# Nanobody contacts with a HigA antidote protein

An aspartate in a short loop between two helices is the landmark of this site on a bacterial addiction module antidote protein of the HigA family. A methionine and a serine follow it, and the starting nanobody lies across the loop and both helices.

Target sequence: MAYFKDGMPPIHPGEILREEYLVPLDMSANALAVALRVTAARINEIVREERGITPDTALRLARYFGGDARSWLNLQVNYDLKVAERDHGERIETEITPRDPAAAQAGRSPAAK

Starting nanobody: QVQLQESGGGLVQAGGSLRLSCAASGSSISDYIMGWYRQAPGKQRELVAHSNRKGITIYADSVKGRFTISRDNAKNTVYLQMNSLKPEDTAVYYCNAELIRRGQLPTNYWGQGTQVTVSS

Here is the predicted structure of the unmutated complex.
Amino acid sequence: MAYFKDGMPPIHPGEILREEYLVPLDMSANALAVALRVTAARINEIVREERGITPDTALRLARYFGGDARSWLNLQVNYDLKVAERDHGERIETEITPRDPAAAQAGRSPAAK
Amino acid sequence: QVQLQESGGGLVQAGGSLRLSCAASGSSISDYIMGWYRQAPGKQRELVAHSNRKGITIYADSVKGRFTISRDNAKNTVYLQMNSLKPEDTAVYYCNAELIRRGQLPTNYWGQGTQVTVSS
């Protein structure tokens, strides 16, 4: 079953590409692939949430749509982290003893004040 | 749900012109992104021309300036005007209707294709 520490399922970057770019622009994944000069398979698989966004894809998306390639990569990293938490999170928490149990529970540096 | 039937293919000499038609039934083409694709033997199907619902068009680089996609909503028909044809344009040409909607993955409908053969 799906379990996430913050109660929120992961958002794949392909959902953002589809719902925030392609749908409002009335643009197909195939047309975007032509515009980005990449294979149709790459864009269609991202839109179907079956492929992640690499730095090459992020740079092309930022060039074409504007904005910052780092934003696309942040979406990918957040997705990957949530999937790893779902698939391995409880096992990792069981297997690894925190070096400082208070810091692991708070999620903050002990020096942060 | 939408059904698509291509026509107008055939044999033509290099430098010639041909106009493909795609008649739609079951739904209005005004609800879809419409496109033309082609597939040569042993190759992957590729986008040739794309027209969104607002009439904005995108073309493959290999056909820019030679091919024109257009719509006639009253006849529920999409056209591909092909000029200055080259032997490398030889392929089966497919009409496509794509439905994109918020919150759903895209849905594609395909015709059965029409053969275009360009002789040198």

All structures and binding effects described here are computed, and none is measured. Numbering runs sequentially along each chain and follows no antibody scheme. Edits are always to the binder, and each mutant is compared with the parent, meaning the best design so far.

## Around the aspartate loop

The first mutant is N52T+G103R. In the parent, N52 of CDR2 rests against target D26 and hydrogen-bonds to its backbone, while the backbone of G103 in CDR3 bonds to target E19. The binder with N52T+G103R is predicted to bind far less avidly than the parent. No reliable pose emerges. Threonine may fall short of the loop, or arginine may disturb a turn that needs glycine, but the two effects cannot be separated.

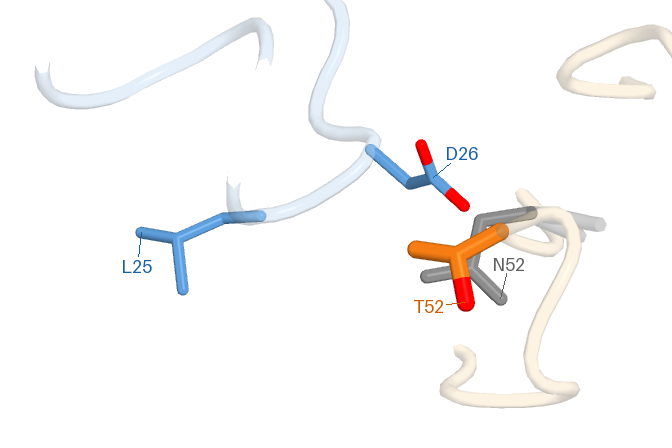
N52T beside target L25 and D26, with the old side chain gray, the new one orange and target residues blue. The close-ups each come from a single predicted structure, whose polar contacts are dashed; the description keeps to bonds found in a majority of the models.

I33T+I100L changes two isoleucines: I33 in CDR1 lies against target D26 and M27, and I100 in CDR3 against D26. Computed binding with this pair worsens sharply. The binder cannot be placed with confidence. A polar threonine or a differently branched leucine could spoil the fit around the loop, and either may be responsible.

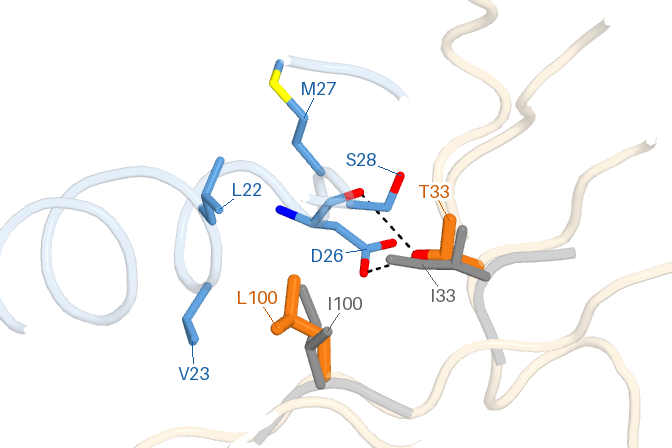
I33T+I100L with target L22, V23, D26, M27 and S28.

I33V removes a single carbon from the CDR1 side chain that touches target D26 and M27. For predicted binding to the target, I33V is beneficial, and this mutant becomes the parent. V33 stays on D26, while binder I100 picks up the contact with M27. Binder N52 loses its hydrogen bond to the D26 backbone. A smaller side chain that is still nonpolar may let CDR3 settle closer to the methionine.

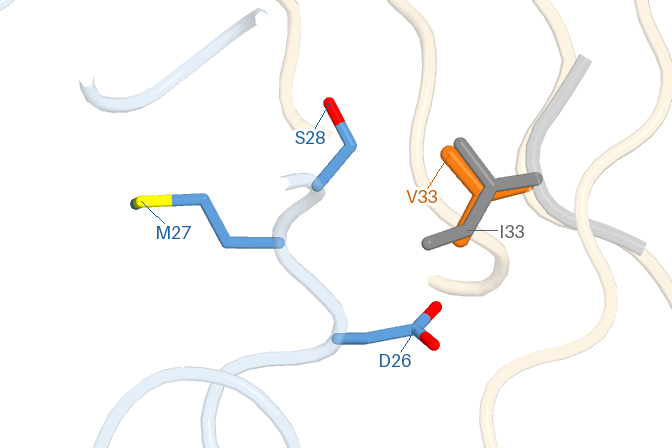
I33V beside target D26, M27 and S28.

## CDR3 and the acidic helix

R102F puts an aromatic ring in place of the CDR3 arginine that hydrogen-bonds to the backbone of target E19. The edit leaves the modelled hold on the target much looser than the parent's. F102 leans on E19, but its side chain cannot donate a hydrogen bond. The loss of that bond, and of a positive charge beside target E19 and E20, is the likely cost.

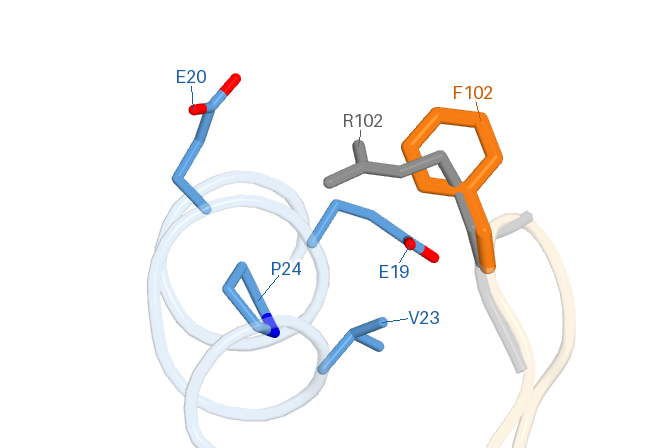
R102F with target E19, E20, V23 and P24.

R102K replaces the same arginine, bonded to the target E19 backbone, with another basic residue. Per the model, R102K probably lowers affinity for the target. K102 only grazes target E19 and V23, although binder I100 gains contact with target D26. Charge alone seems insufficient, perhaps because lysine lacks the reach and the broad hydrogen-bonding head of arginine.

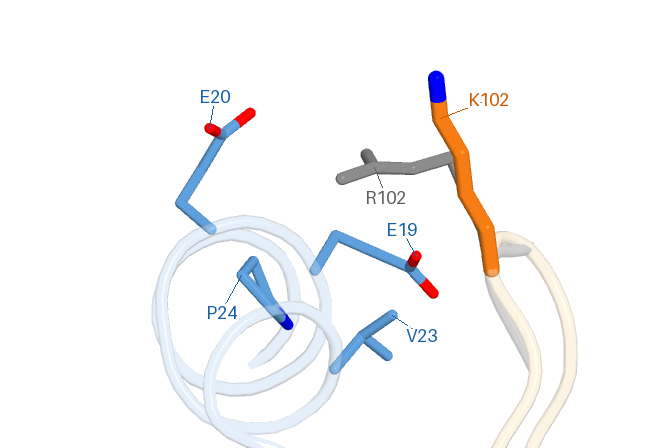
R102K with target E19, E20, V23 and P24.

R102Y offers a ring with a hydroxyl where arginine meets the target E19 backbone. This binder is expected to bind less avidly than the parent. Y102 lies against target V23 and P24, and the bond to E19 is gone. Nonpolar contact farther along the helix apparently does not repay that loss, and R102 stays.

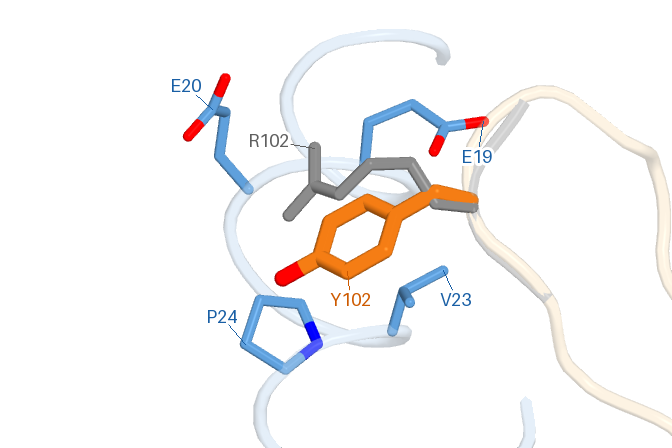
R102Y with target E19, E20, V23 and P24.

## CDR2 and the flank of CDR3

R53G removes a CDR2 side chain that presses on target D26 and forms a salt bridge with it; the R53 backbone also hydrogen-bonds to D26. Predicted binding with R53G holds about level, and the parent is kept. G53 has no lasting contact, but binder K54 takes over the salt bridge and binder I56 meets target L25 and M27. Binder Y37 and L105 lose their packing against target N30 and R18, respectively. Neighbors in CDR2 seem able to compensate for a residue that looks essential from its contacts.

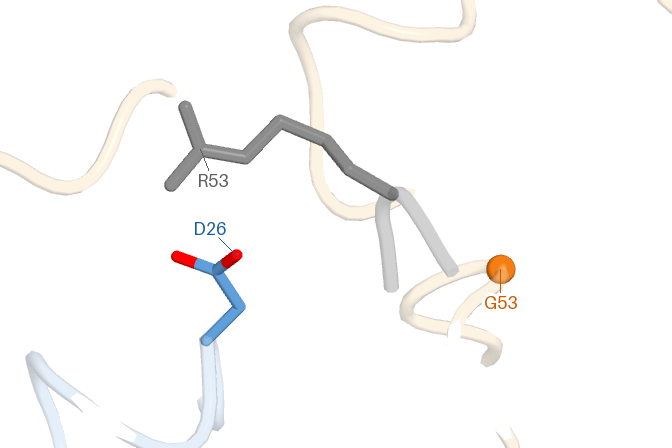
R53G beside target D26.

L105F enlarges a CDR3 leucine that lies against target R18 and R48. For computed binding, the edit is harmful. F105 touches the same two arginines, so the contacts do not explain the decline, though a rigid ring may be harder to accommodate there.

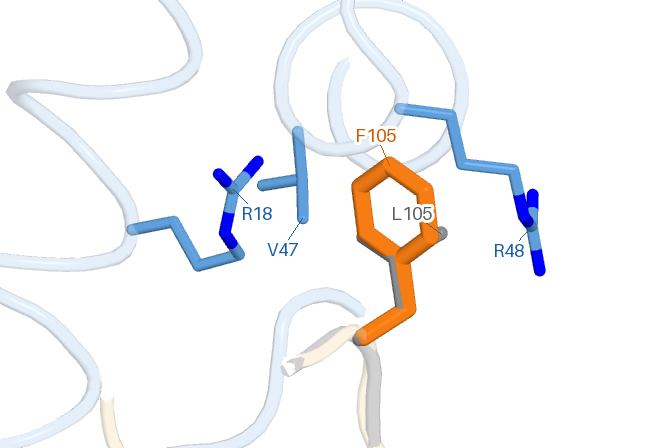
L105F with target R18, V47 and R48.

H50F changes a CDR2 histidine that hydrogen-bonds to both the side chain and the backbone of target S28 and touches target A31. It leaves the predicted hold on the target tighter, and it joins I33V in the parent. F50 gives up the serine bonds and sits against target M27 and A31. Binder N52 regains its bond to the target D26 backbone, binder K54 reaches target P24 and L25, and binder L105 leaves target R18. The methionine and alanine plausibly form a nonpolar patch that suits phenylalanine, whereas hydrogen bonds may gain little over those the same groups make with water.

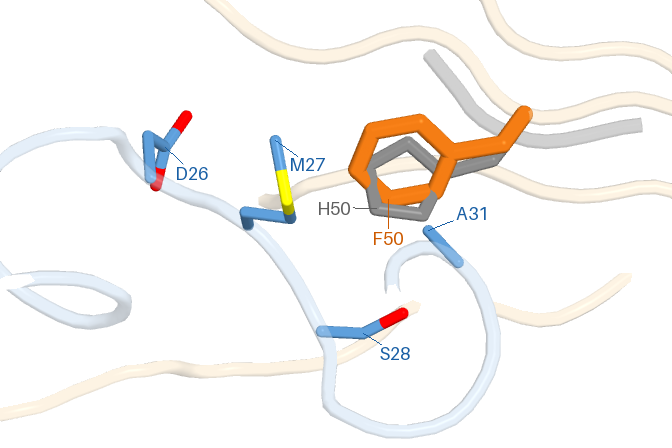
H50F with target D26, M27, S28 and A31.

T107I makes a CDR3 position more hydrophobic where the threonine has no persistent contact with the target. Per the model, it probably does not alter affinity appreciably. I107 finds no partner either, which likely explains the result, and the edit is not carried forward.

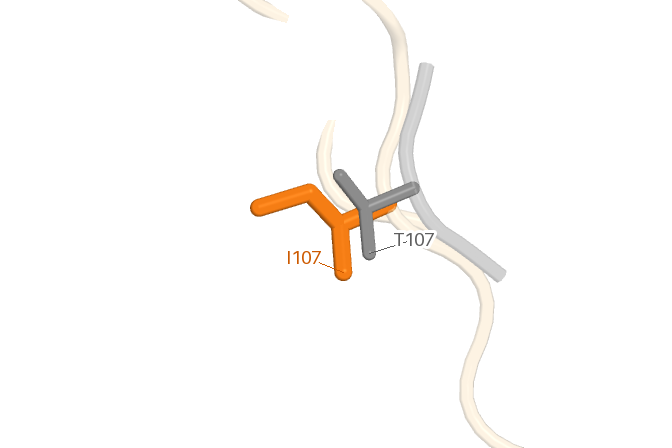
T107I, with no target residue near enough to draw.

## The base of CDR3 and the loop serine

E98A shortens a CDR3 glutamate that only brushes target S28. The binder with E98A is predicted to bind far less avidly than the parent. It yields no trustworthy pose. So light a contact does not account for so large a loss; the glutamate may instead support the shape of CDR3 or the polar surroundings of the serine.

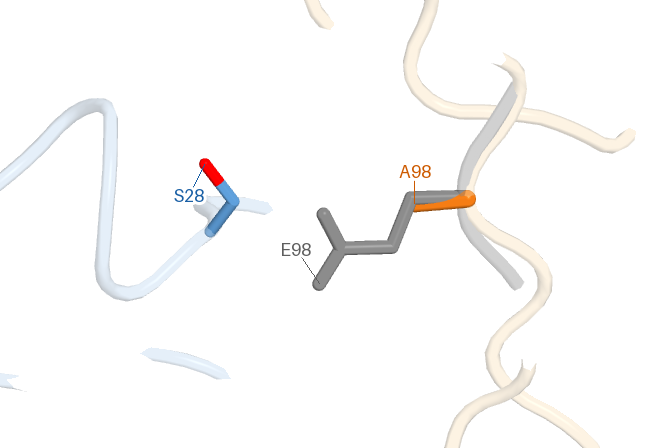
E98A near target S28, with the mutant laid onto the parent's pose.

E98L+I100A makes that glutamate, at the edge of target S28, nonpolar and trims I100, which now touches target V23, M27 and S28. Modelled binding with the pair worsens greatly. The arrangement of the complex is uncertain. Losing E98 could be enough, given E98A, so any added cost of the smaller side chain at 100 is unknown.

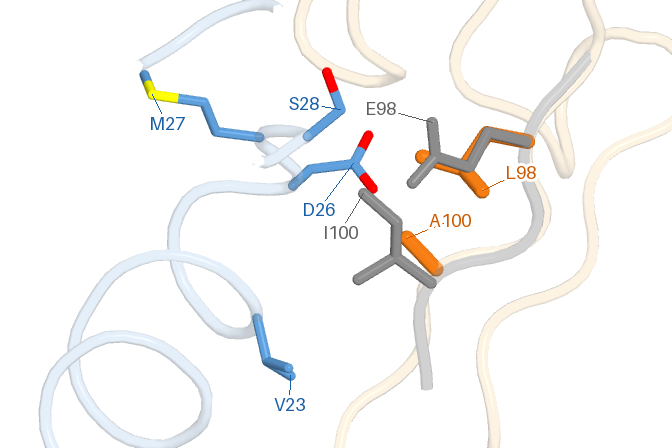
E98L+I100A overlaid on the parent's pose, with target V23, D26, M27 and S28.

V33F+E98Q puts a ring where valine touches target D26, and a neutral amide where glutamate skims target S28. For predicted binding, the combination is very harmful. No dependable pose is found. Phenylalanine may crowd the loop, or position 98 may need its charge, but this mutant isolates neither.

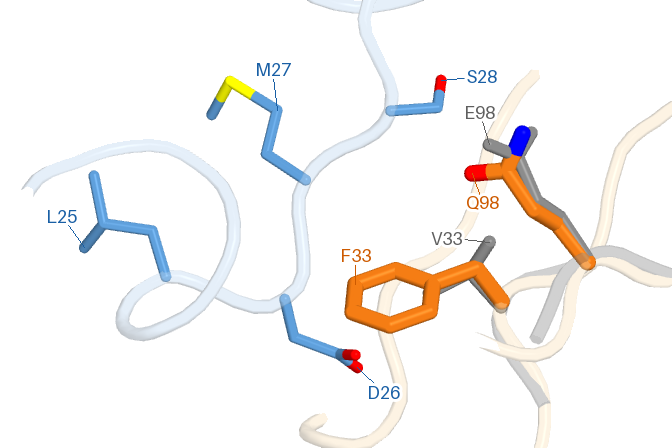
V33F+E98Q overlaid on the parent's pose, with target L25, D26, M27 and S28.

## The rim and the charged positions

L105A cuts back the CDR3 leucine, which in this parent rests on target R48. The edit leaves the computed hold on the target about as it was, and it is not adopted. A105 makes no stable contact, suggesting that the leucine's packing contributes little.

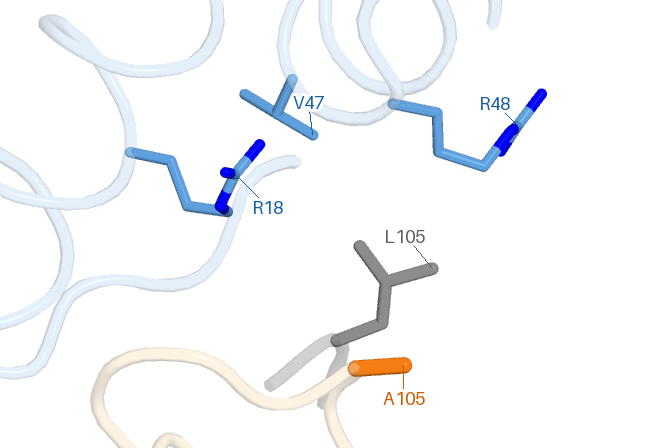
L105A with target R18, V47 and R48.

R53Q+L105R removes an arginine from CDR2 and adds one to CDR3. In the parent, R53 engages target D26 through packing, a salt bridge and a backbone hydrogen bond, and L105 touches target R48. Per the model, the pair probably boosts affinity, and both edits enter the parent. Q53 has no steady partner, and R105 only grazes R48. Elsewhere, binder K54 trades packing against target P24 for a hydrogen bond to its backbone, while binder I56 and I58 gain contact with target L25 and A35, respectively. The benefit may come from CDR2 reseating, but neither edit can be credited alone.

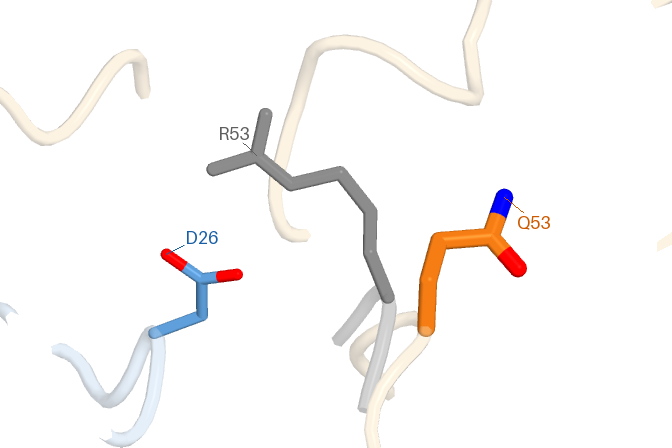
R53Q beside target D26.

E98H puts an imidazole ring in place of the glutamate, which still makes only glancing contact with target S28. This binder is expected to bind much less avidly than the parent. It has no convincing pose. As with the other replacements here, the acidic group is lost, which points to a role for it that the target contacts do not reveal.

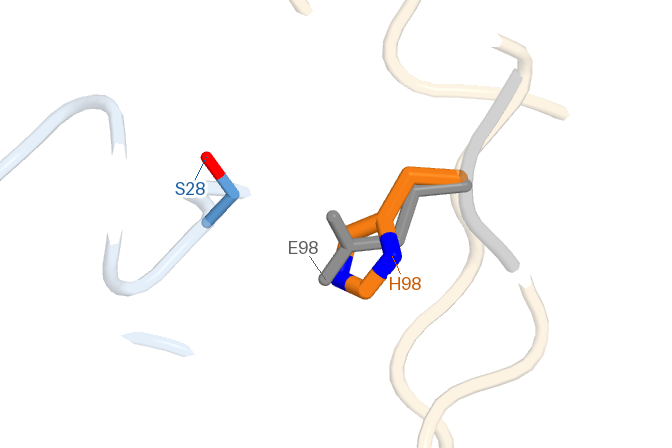
E98H near target S28, with the mutant laid onto the parent's pose.

Y59F+R102Y takes the hydroxyl off a CDR2 tyrosine that brushes target V34. It also replaces R102, which now packs against target E19 and forms a salt bridge with it, besides bonding to its backbone. Predicted binding with the pair worsens steeply. The binder's placement is unreliable. R102Y is unfavorable alone in an earlier parent and is the likelier cause, though Y59F may contribute.

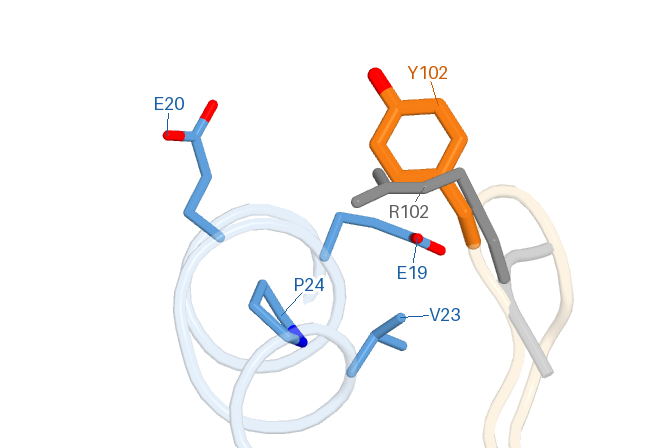
R102Y with target E19, E20, V23 and P24.

T107I returns in the current parent, where the threonine still lacks a steady target contact. For computed binding, the edit is essentially inconsequential, and the parent stands. I107 again engages nothing, consistent with a position outside the interface.

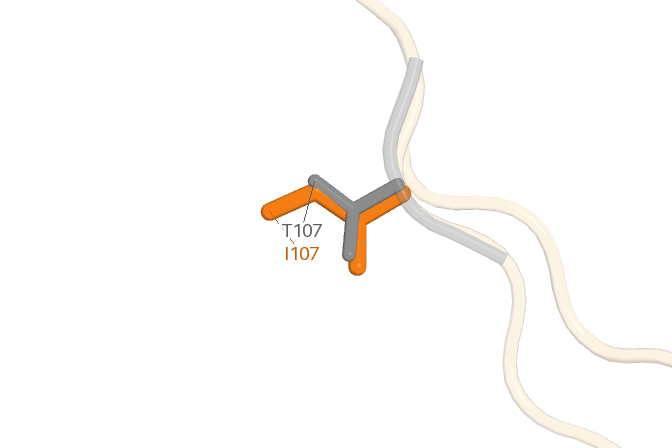
T107I, with no target residue within drawing distance.

## What the site asks of a binder

The best design overall carries I33V+H50F+R53Q+L105R and is predicted to bind far better than the starting nanobody, with a confidently modelled interface.

Final nanobody: QVQLQESGGGLVQAGGSLRLSCAASGSSISDYVMGWYRQAPGKQRELVAFSNQKGITIYADSVKGRFTISRDNAKNTVYLQMNSLKPEDTAVYYCNAELIRRGQRPTNYWGQGTQVTVSS

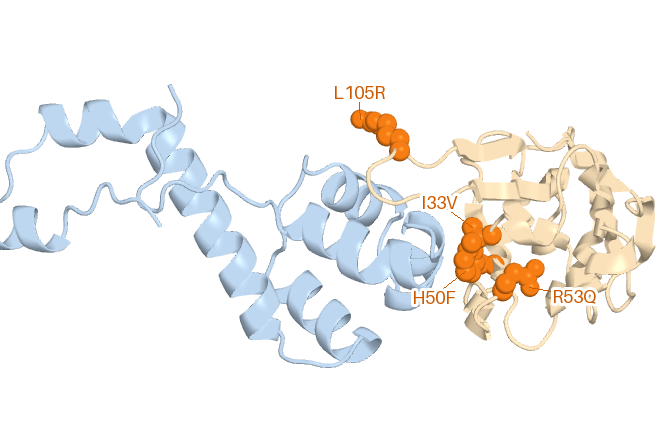
The whole final complex, with the target pale blue, the binder pale orange and the side chains that differ from the start as orange spheres.

The predictions favor close, mostly nonpolar cover over the target loop from D26 to S28. On the binder, that means a compact valine at 33, a phenylalanine at 50 against target M27 and A31, and I100 spanning target V23 and the loop. Binder N52 and K54 add hydrogen bonds to the target backbone from P24 to D26, with binder I56 against target L25 and M27. N52 and I100 are changed only in paired edits, so keeping them is prudent although their individual worth is unknown.

At the acidic helix, the predictions favor arginine at binder position 102 over lysine or either ring tried, with the G103 backbone also bonding to target E19. On the other side, binder Y37, L47 and I58 together cover target N30, A31, V34 and A35, and binder D61 pairs with target R37, which also has the like charge of binder K64 nearby. These five binder positions are untested.

Binder position 98 appears to need glutamate despite its scant contact. By contrast, position 53 can do without its salt bridge, 105 accepts alanine or, alongside R53Q, arginine, and 107 gains nothing from isoleucine. The predictions argue against replacing E98 or R102, against phenylalanine at 105 and, less certainly, against a polar or bulky residue at 33.